# Minibinder design against a Terriglobia SnoaL-like protein

The starting design is a 78-residue minibinder with two helices joined by a loop. Its target is a SnoaL-like domain-containing protein from Terriglobia, and the sequence used may be just one domain. Binding has not been measured: every structure and outcome here is a computer prediction.

Target sequence: MLRWLLVLLCAPLLFAQGDEVRKLLMDSQEAWNRADLVAFSSYYDDSPDTTFIGREVTHGGPKEVLARYRRGYPTPEKMGTLTFSEIEVRPLGDGYALAHGKFALKRTAAGGSDSTGRFTLVLRRTPQGWRIIHDHSS

Starting design: NGDGAGDADVRAAQAQFLQQRIQEAREMEEMFREPAELIRQDPDLSEEEKALVLAVAEFWRRFFERHRRKLERELRAL

A model of the two together, with the target as the first chain:
Amino acid sequence: MLRWLLVLLCAPLLFAQGDEVRKLLMDSQEAWNRADLVAFSSYYDDSPDTTFIGREVTHGGPKEVLARYRRGYPTPEKMGTLTFSEIEVRPLGDGYALAHGKFALKRTAAGGSDSTGRFTLVLRRTPQGWRIIHDHSS
Amino acid sequence: NGDGAGDADVRAAQAQFLQQRIQEAREMEEMFREPAELIRQDPDLSEEEKALVLAVAEFWRRFFERHRRKLERELRAL
């Protein structure tokens, strides 16, 4: 009996973690595409240990991430249209998850033309939902 | 009116997210359907225990069916 109850409990929990992380990625893409950098940056955990690595390293949460994105993407032309693809999500246990995929920015020449790259995220479940604690994009 | 190519790419990316989530929900429905006969034949379970375990499995199967159908409606609305 105990084996059946463990299977019936654990499988839904693992599904919920993956599904919620995929939804976070969908919602962040939508926030970018409506030019809402405040909402986009709000998906980062508000902690001094939160880390965003690209050409530079940013430490801190939504305010620091927002400031970084405002410097890099000061106009709608620079922001362009964001899409994510090749998304893989792996629950790690204890309220942590790993996600990685591809991003693409479609932009006119005035915005700096098309750009693509890949990202790896570590996420943590918080009372406010899933939040990014580590972002490595290149 | 936005960039037609950009709008189509965004719609396709959203559809791909939903399709992955739909597929994972469908796999969960099957995970809770498949073991029913194994549970019915388990010699270590009383009939009352079998009824409980089968009811929990059916609860989750229905839950994932509803979730999948919700995601399918979202996909059609794109």

The early part of binder helix 1 lies across target Met26 and the strands carrying Thr83 and Lys106, and its middle faces target Asp19 and Arg22. The end of that helix, the loop and helix 2 gather around a hydrophobic stretch of the target from Met1 to Phe15.

All mutations are in the binder. Each trial is built on and compared with the reference, meaning the best design so far.

## 1. Leu18 to Phe

Leu18, in helix 1, rests against target Met26. For Leu18 to Phe, predicted binding is essentially unchanged, so the reference stays. The ring meets the same methionine, and binder Glu24 adds a contact with target Arg22. Either hydrophobic side chain seems to cover Met26 adequately.

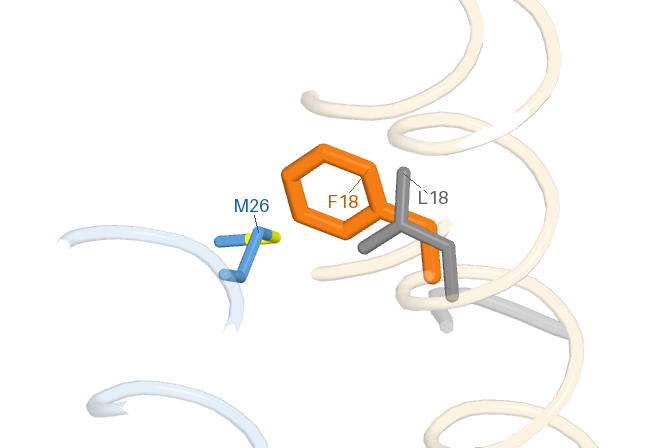
Leu18 to Phe beside target Met26, with the old side chain gray, the new one orange and target residues blue. Throughout, dashed lines are the polar contacts of just the one model drawn; only those that persist from model to model count as bonds in the text.

## 2. Leu38 to Met and Phe64 to Tyr

Leu38, late in helix 1, touches target Trp4, while Phe64 in helix 2 covers target Pro12 and Phe15. The model suggests that the pair leaves affinity lower than before, and it is dropped. Both new side chains keep the old partners, so the contacts do not explain the decline. A hydroxyl in a nonpolar patch or the flexibility of methionine could each carry a cost.

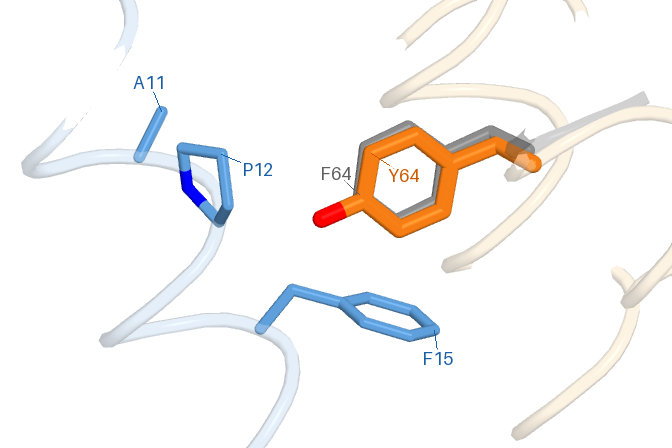
Phe64 to Tyr with target Ala11, Pro12 and Phe15.

## 3. Phe17 to Asp and Glu24 to Trp

Both positions are in helix 1. Phe17 sits among target Leu25, Met26, Phe84 and Ile87, and Glu24 touches target Phe15 while forming a salt bridge with Arg22. Per the model, these mutations probably lower affinity sharply, and neither is kept. The variant has no reliable placement on the target. Putting a charge in a hydrophobic site and replacing a salt bridge with a bulky ring are both plausible causes.

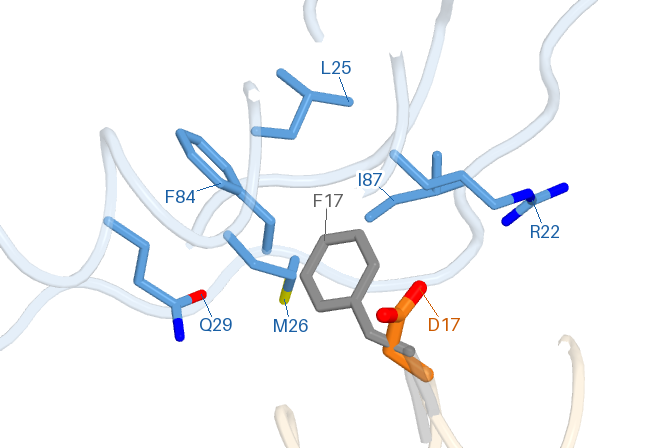
Phe17 to Asp with target Arg22, Leu25, Met26, Gln29, Phe84 and Ile87.

## 4. Leu18 to Ile and Glu24 to Gln

Leu18 contacts target Met26, and Glu24 lies on target Phe15 and pairs with Arg22. In predicted binding, the double mutant is inferior to the reference, which stands. Ile18 only grazes Met26, and binder Gln14 loses its hydrogen bond to that residue's backbone. Gln24 keeps Phe15 but offers Arg22 only a neutral hydrogen bond. Looser packing, the lost charge pair or both may be responsible.

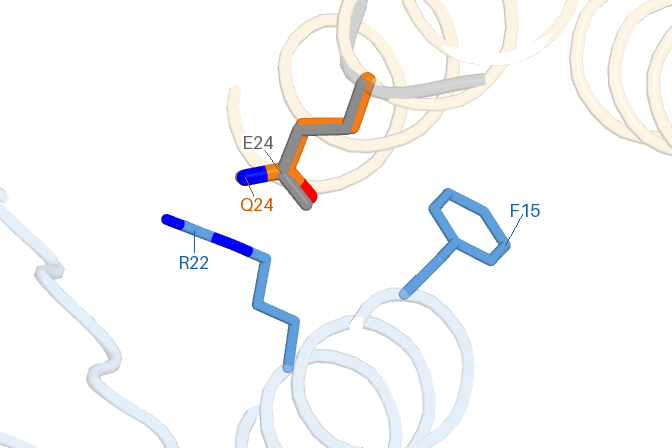
Glu24 to Gln with target Phe15 and Arg22.

## 5. Ala25 to Val and Phe64 to Asp

Ala25 in helix 1 and Phe64 in helix 2 both touch target Phe15, and Phe64 also reaches Pro12. Predicted binding moves steeply downward, and the pair is discarded. The model cannot place this binder with confidence. Aspartate likely pays to shed water beside two nonpolar rings, while branched valine may crowd the space that alanine occupies.

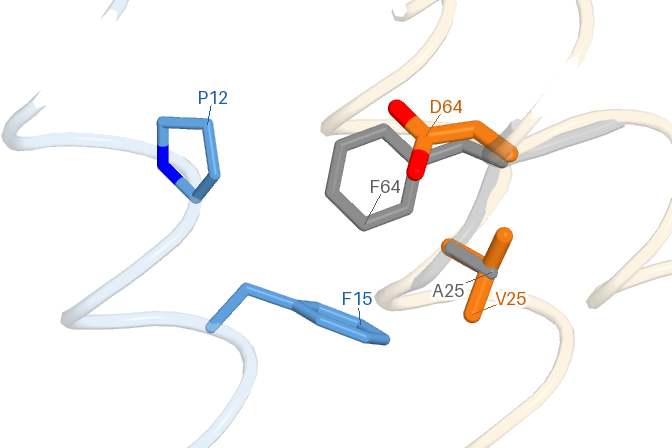
Phe64 to Asp and Ala25 to Val, laid onto the earlier design's pose, with target Pro12 and Phe15.

## 6. Ala13 to Leu and Arg21 to Glu

In helix 1, Ala13 meets target Thr83. Arg21 forms a salt bridge with target Asp19 and lies along Arg22, Lys23 and Met26. The model suggests that the two mutations leave affinity far lower, so the reference is retained. No trustworthy arrangement of the complex emerges. Glu21 would presumably repel Asp19, and Leu13 may be too large to fit against the strand.

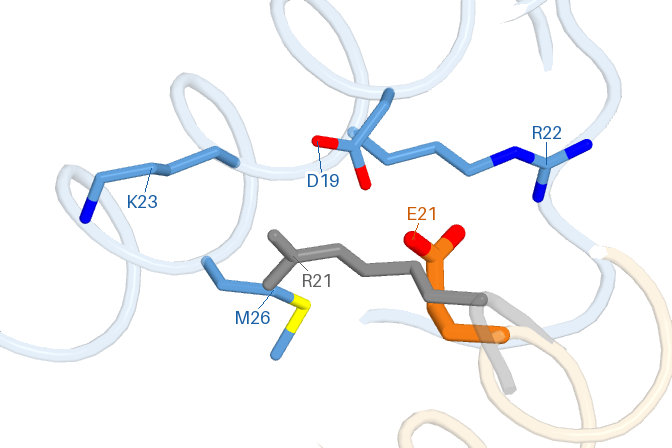
Arg21 to Glu with target Asp19, Arg22, Lys23 and Met26.

## 7. Phe17 to Ile

Phe17 occupies the site formed by target Leu25, Met26, Phe84 and Ile87. Per the model, Phe17 to Ile probably boosts affinity, and this design becomes the reference. Ile17 keeps Met26 and Ile87, gives up Leu25 and Phe84, and picks up Arg22. A smaller side chain that is still hydrophobic may let the helix settle more comfortably, although the contacts alone do not show why.

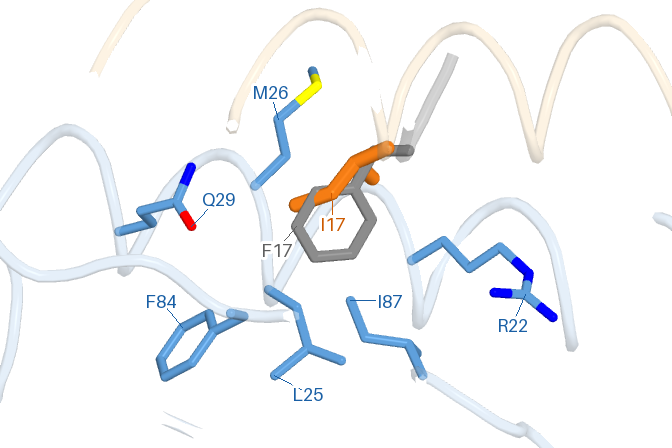
Phe17 to Ile with target Arg22, Leu25, Met26, Gln29, Phe84 and Ile87.

## 8. Val53 to Gln

In the reference, Val53 of helix 2 lies against target Trp4. The mutation is expected to make the binder inferior at binding the target, and valine stays. Gln53 contacts target Leu5 instead, and binder Pro35 and Leu45 also lose touch with Trp4. The longer, polar side chain appears to disturb the hydrophobic cluster around the tryptophan.

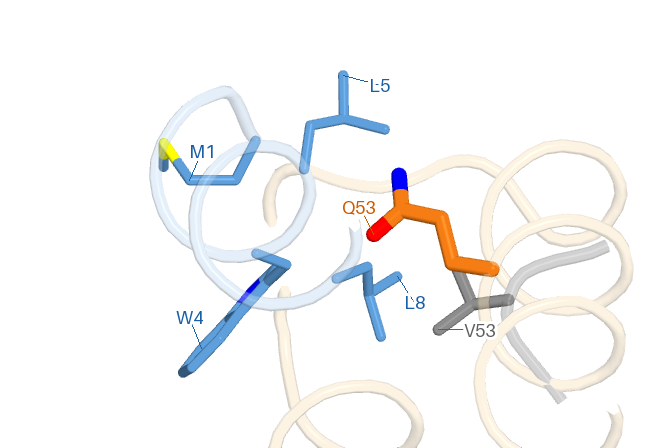
Val53 to Gln with target Met1, Trp4, Leu5 and Leu8.

## 9. Trp60 to Tyr

Trp60, in helix 2, hydrogen bonds to the backbone of target Leu8 and rests on Pro12. Predicted binding shows no clear shift, so the reference keeps tryptophan. Tyr60 lacks that bond but touches target Leu9 as well as Pro12, and binder Gln20 gains a hydrogen bond to the backbone of target Ile87. These gains may offset the loss.

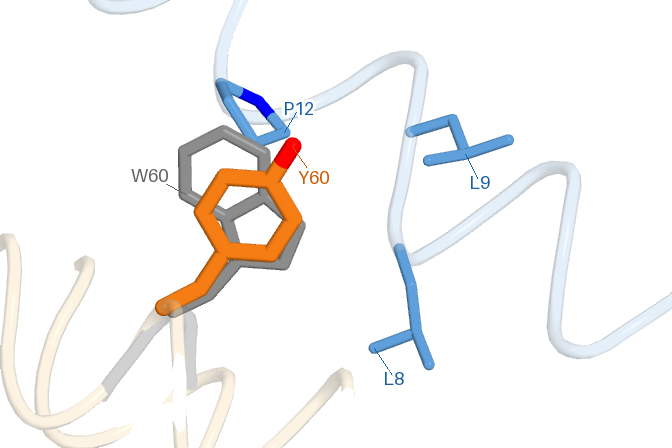
Trp60 to Tyr with target Leu8, Leu9 and Pro12.

## 10. Phe32 to Glu and Leu38 to Phe

In helix 1, Phe32 covers target Leu8 and Pro12, and Leu38 touches target Trp4. The model suggests that affinity ends up lower than before, and both mutations are dropped. Glu32 merely brushes Leu8, Ala11 and Pro12, while Phe38 stays on Trp4. Binder Trp60 loses its backbone hydrogen bond, though helix 2 gains contacts with target Met1 and Leu5. Uncovering the nonpolar patch is a likely cost, but Phe38 may contribute.

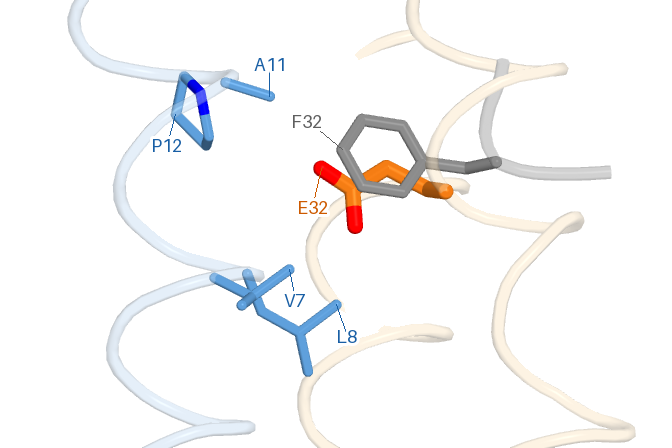
Phe32 to Glu with target Val7, Leu8, Ala11 and Pro12.

## 11. Ile39 to Val

Ile39, near the end of helix 1, contacts target Trp4. Per the model, Ile39 to Val probably does little to affinity, and the reference is unchanged. Valine still reaches Trp4, and binder Gln20 gains a hydrogen bond to the backbone of target Ile87. The extra carbon of isoleucine seems dispensable.

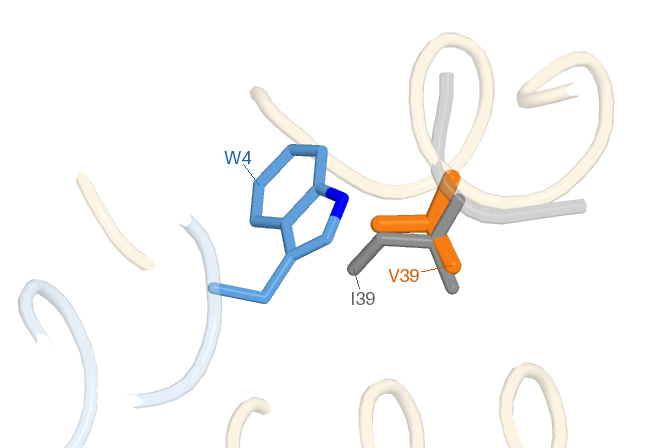
Ile39 to Val beside target Trp4.

## 12. Gln14 to Ser and Pro35 to Val

Gln14 touches target Met26 and hydrogen bonds to its backbone. Farther along helix 1, Pro35 meets target Trp4. In predicted binding, this variant is superior to the reference and replaces it, joining Ser14 and Val35 to Ile17. Ser14 hydrogen bonds to target Gln29 instead, and Val35 stays on Trp4. The new bond may suit the helix's position, or removing proline may steady the helix; the trial cannot separate the two.

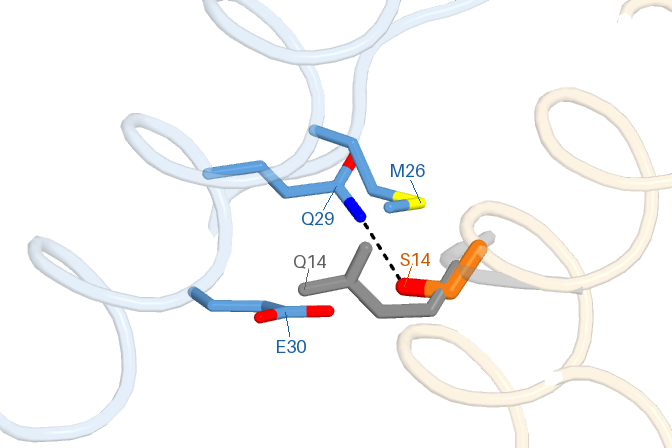
Gln14 to Ser with target Met26, Gln29 and Glu30.

## 13. Met28 to Gly and Phe32 to Lys

On successive turns of helix 1, Met28 covers target Ala11 and Phe15, and Phe32 covers target Leu8 and Pro12. The computed effect on binding is downward, and the pair is set aside. Gly28 makes no lasting contact. Lys32 keeps both partners and hydrogen bonds to the Leu8 backbone, while binder Trp60 loses its own bond there. Despite a few new contacts elsewhere, reduced hydrophobic cover and glycine's tendency to loosen helices may tip the balance.

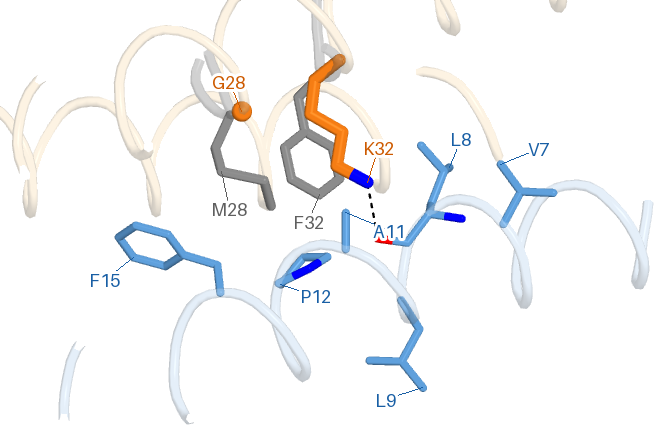
Phe32 to Lys and Met28 to Gly with target Val7, Leu8, Leu9, Ala11, Pro12 and Phe15.

## 14. Asp9 to Ser and Arg21 to Lys

Both residues form salt bridges from helix 1: Asp9 with target Lys106, and Arg21 with target Asp19. Arg21 also touches target Arg22 and Lys23. The model suggests that affinity falls far below the reference, which is kept. The binder's position becomes too uncertain to read contacts. Serine cannot form a salt bridge, and lysine, though positive, may not match arginine's reach and geometry. Either could matter.

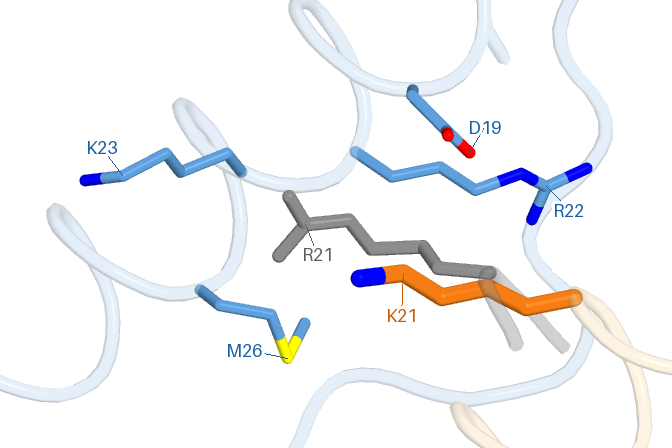
Arg21 to Lys with target Asp19, Arg22, Lys23 and Met26.

## 15. Ala57 to Tyr

Ala57, in helix 2, makes only glancing contact with target Leu8. Per the model, Ala57 to Tyr probably lowers affinity severely, so alanine remains. No dependable bound structure is found. A light contact need not mean spare room: the large ring likely collides with the target helix or with neighboring binder side chains.

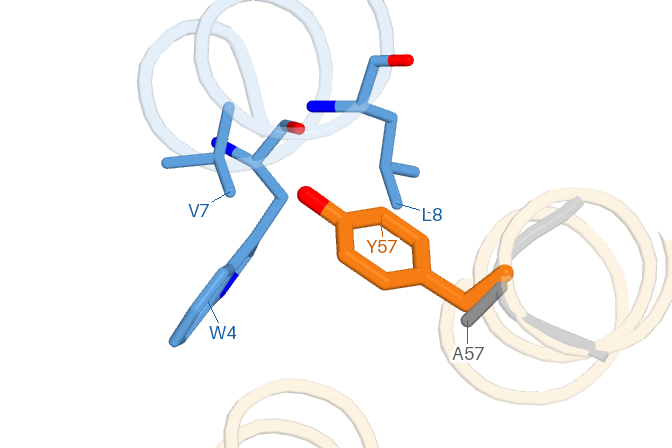
Ala57 to Tyr, laid onto the earlier design's pose, with target Trp4, Val7 and Leu8.

## 16. Glu24 to Asp and Phe64 to Leu

Glu24 pairs with target Arg22 and touches Phe15, while Phe64 covers target Pro12 and Phe15. The double mutant is predicted to bind better than the reference and takes its place. Asp24 preserves both interactions. Leu64 keeps only Phe15, and binder Gln20 loses its hydrogen bond to target Arg22. Smaller side chains of the same character may fit better around Phe15, but the contacts show no obvious gain and neither mutation is isolated.

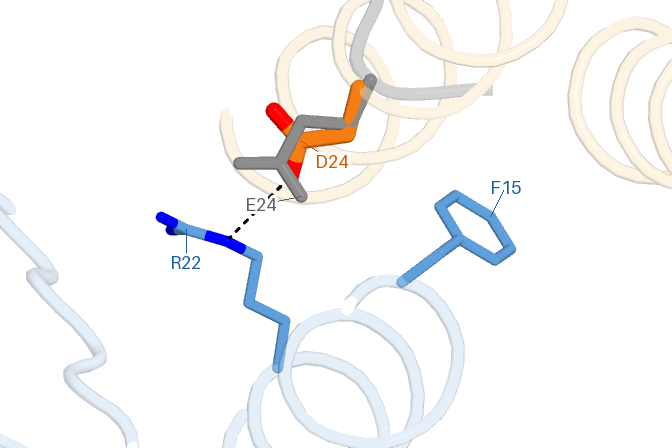
Glu24 to Asp with target Phe15 and Arg22.

## 17. Arg21 to Tyr and Val56 to Met

Arg21 bridges to target Asp19 and lies along Arg22 and Lys23. Val56, in helix 2, touches target Leu8. Predicted binding turns sharply downward, and the reference holds. Tyr21 contacts target Phe15, Asp19 and Arg22 without a salt bridge, and Met56 shifts to target Leu5. Binder Asp24 loses both Phe15 and its bridge to Arg22. The missing charge pairs probably outweigh new hydrophobic contacts from binder Ile17 and Trp60, though either mutation could drive the rearrangement.

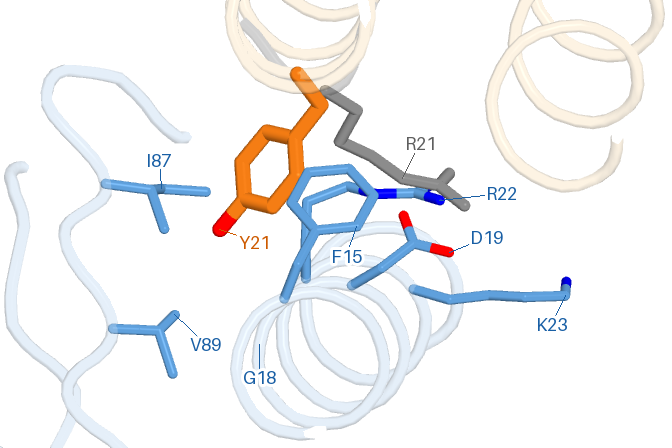
Arg21 to Tyr with target Phe15, Gly18, Asp19, Arg22, Lys23, Ile87 and Val89.

## The best design

The best design comes from trial 16. It carries Gln14 to Ser, Phe17 to Ile, Glu24 to Asp, Pro35 to Val and Phe64 to Leu. Its interface is confidently modelled, and it is predicted to bind far better than the starting design.

Final sequence: NGDGAGDADVRAASAQILQQRIQDAREMEEMFREVAELIRQDPDLSEEEKALVLAVAEFWRRFLERHRRKLERELRAL

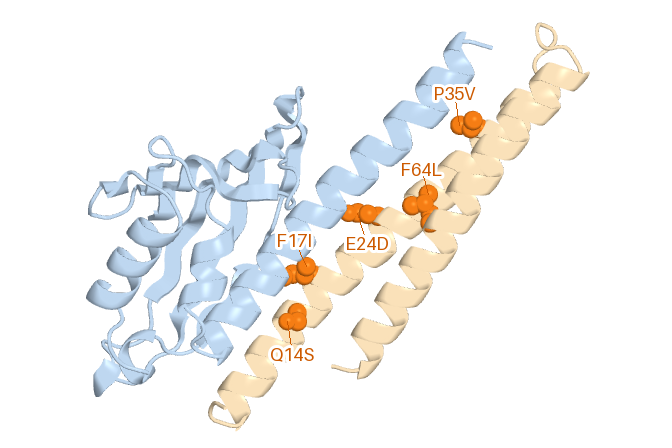
The whole final complex, with the target pale blue, the binder pale orange and side chains that differ from the start as orange spheres.

## What the predictions favor

The predictions favor hydrophobic cover along the target's N-terminal stretch. Binder Val35, Leu38 and Ile39 surround target Trp4, with nonpolar Val53 nearby. Binder Phe32, Val56 and a small Ala57 meet target Leu8, and either Trp or Tyr at binder position 60 covers target Pro12. Binder Ala25, Met28 and Leu64 enclose target Phe15. Against target Met26, binder position 17 does better with Ile than Phe, and position 18 accepts Leu or Phe.

The favored polar contacts pair binder Arg21 with target Asp19, an acid at binder position 24 with target Arg22, and binder Asp9 with target Lys106. Binder Ser14 adds a hydrogen bond to target Gln29. Every variant replacing Arg21 fares much worse, although each carries a second mutation.

The clearest things to avoid in the binder are a bulky ring at position 57 and a polar glutamine at 53. Paired mutations also argue against charges at 17, 32 and 64, glycine at 28, and breaking the salt bridges. Overall, the model prefers modestly sized side chains that preserve hydrophobic packing and charge pairing.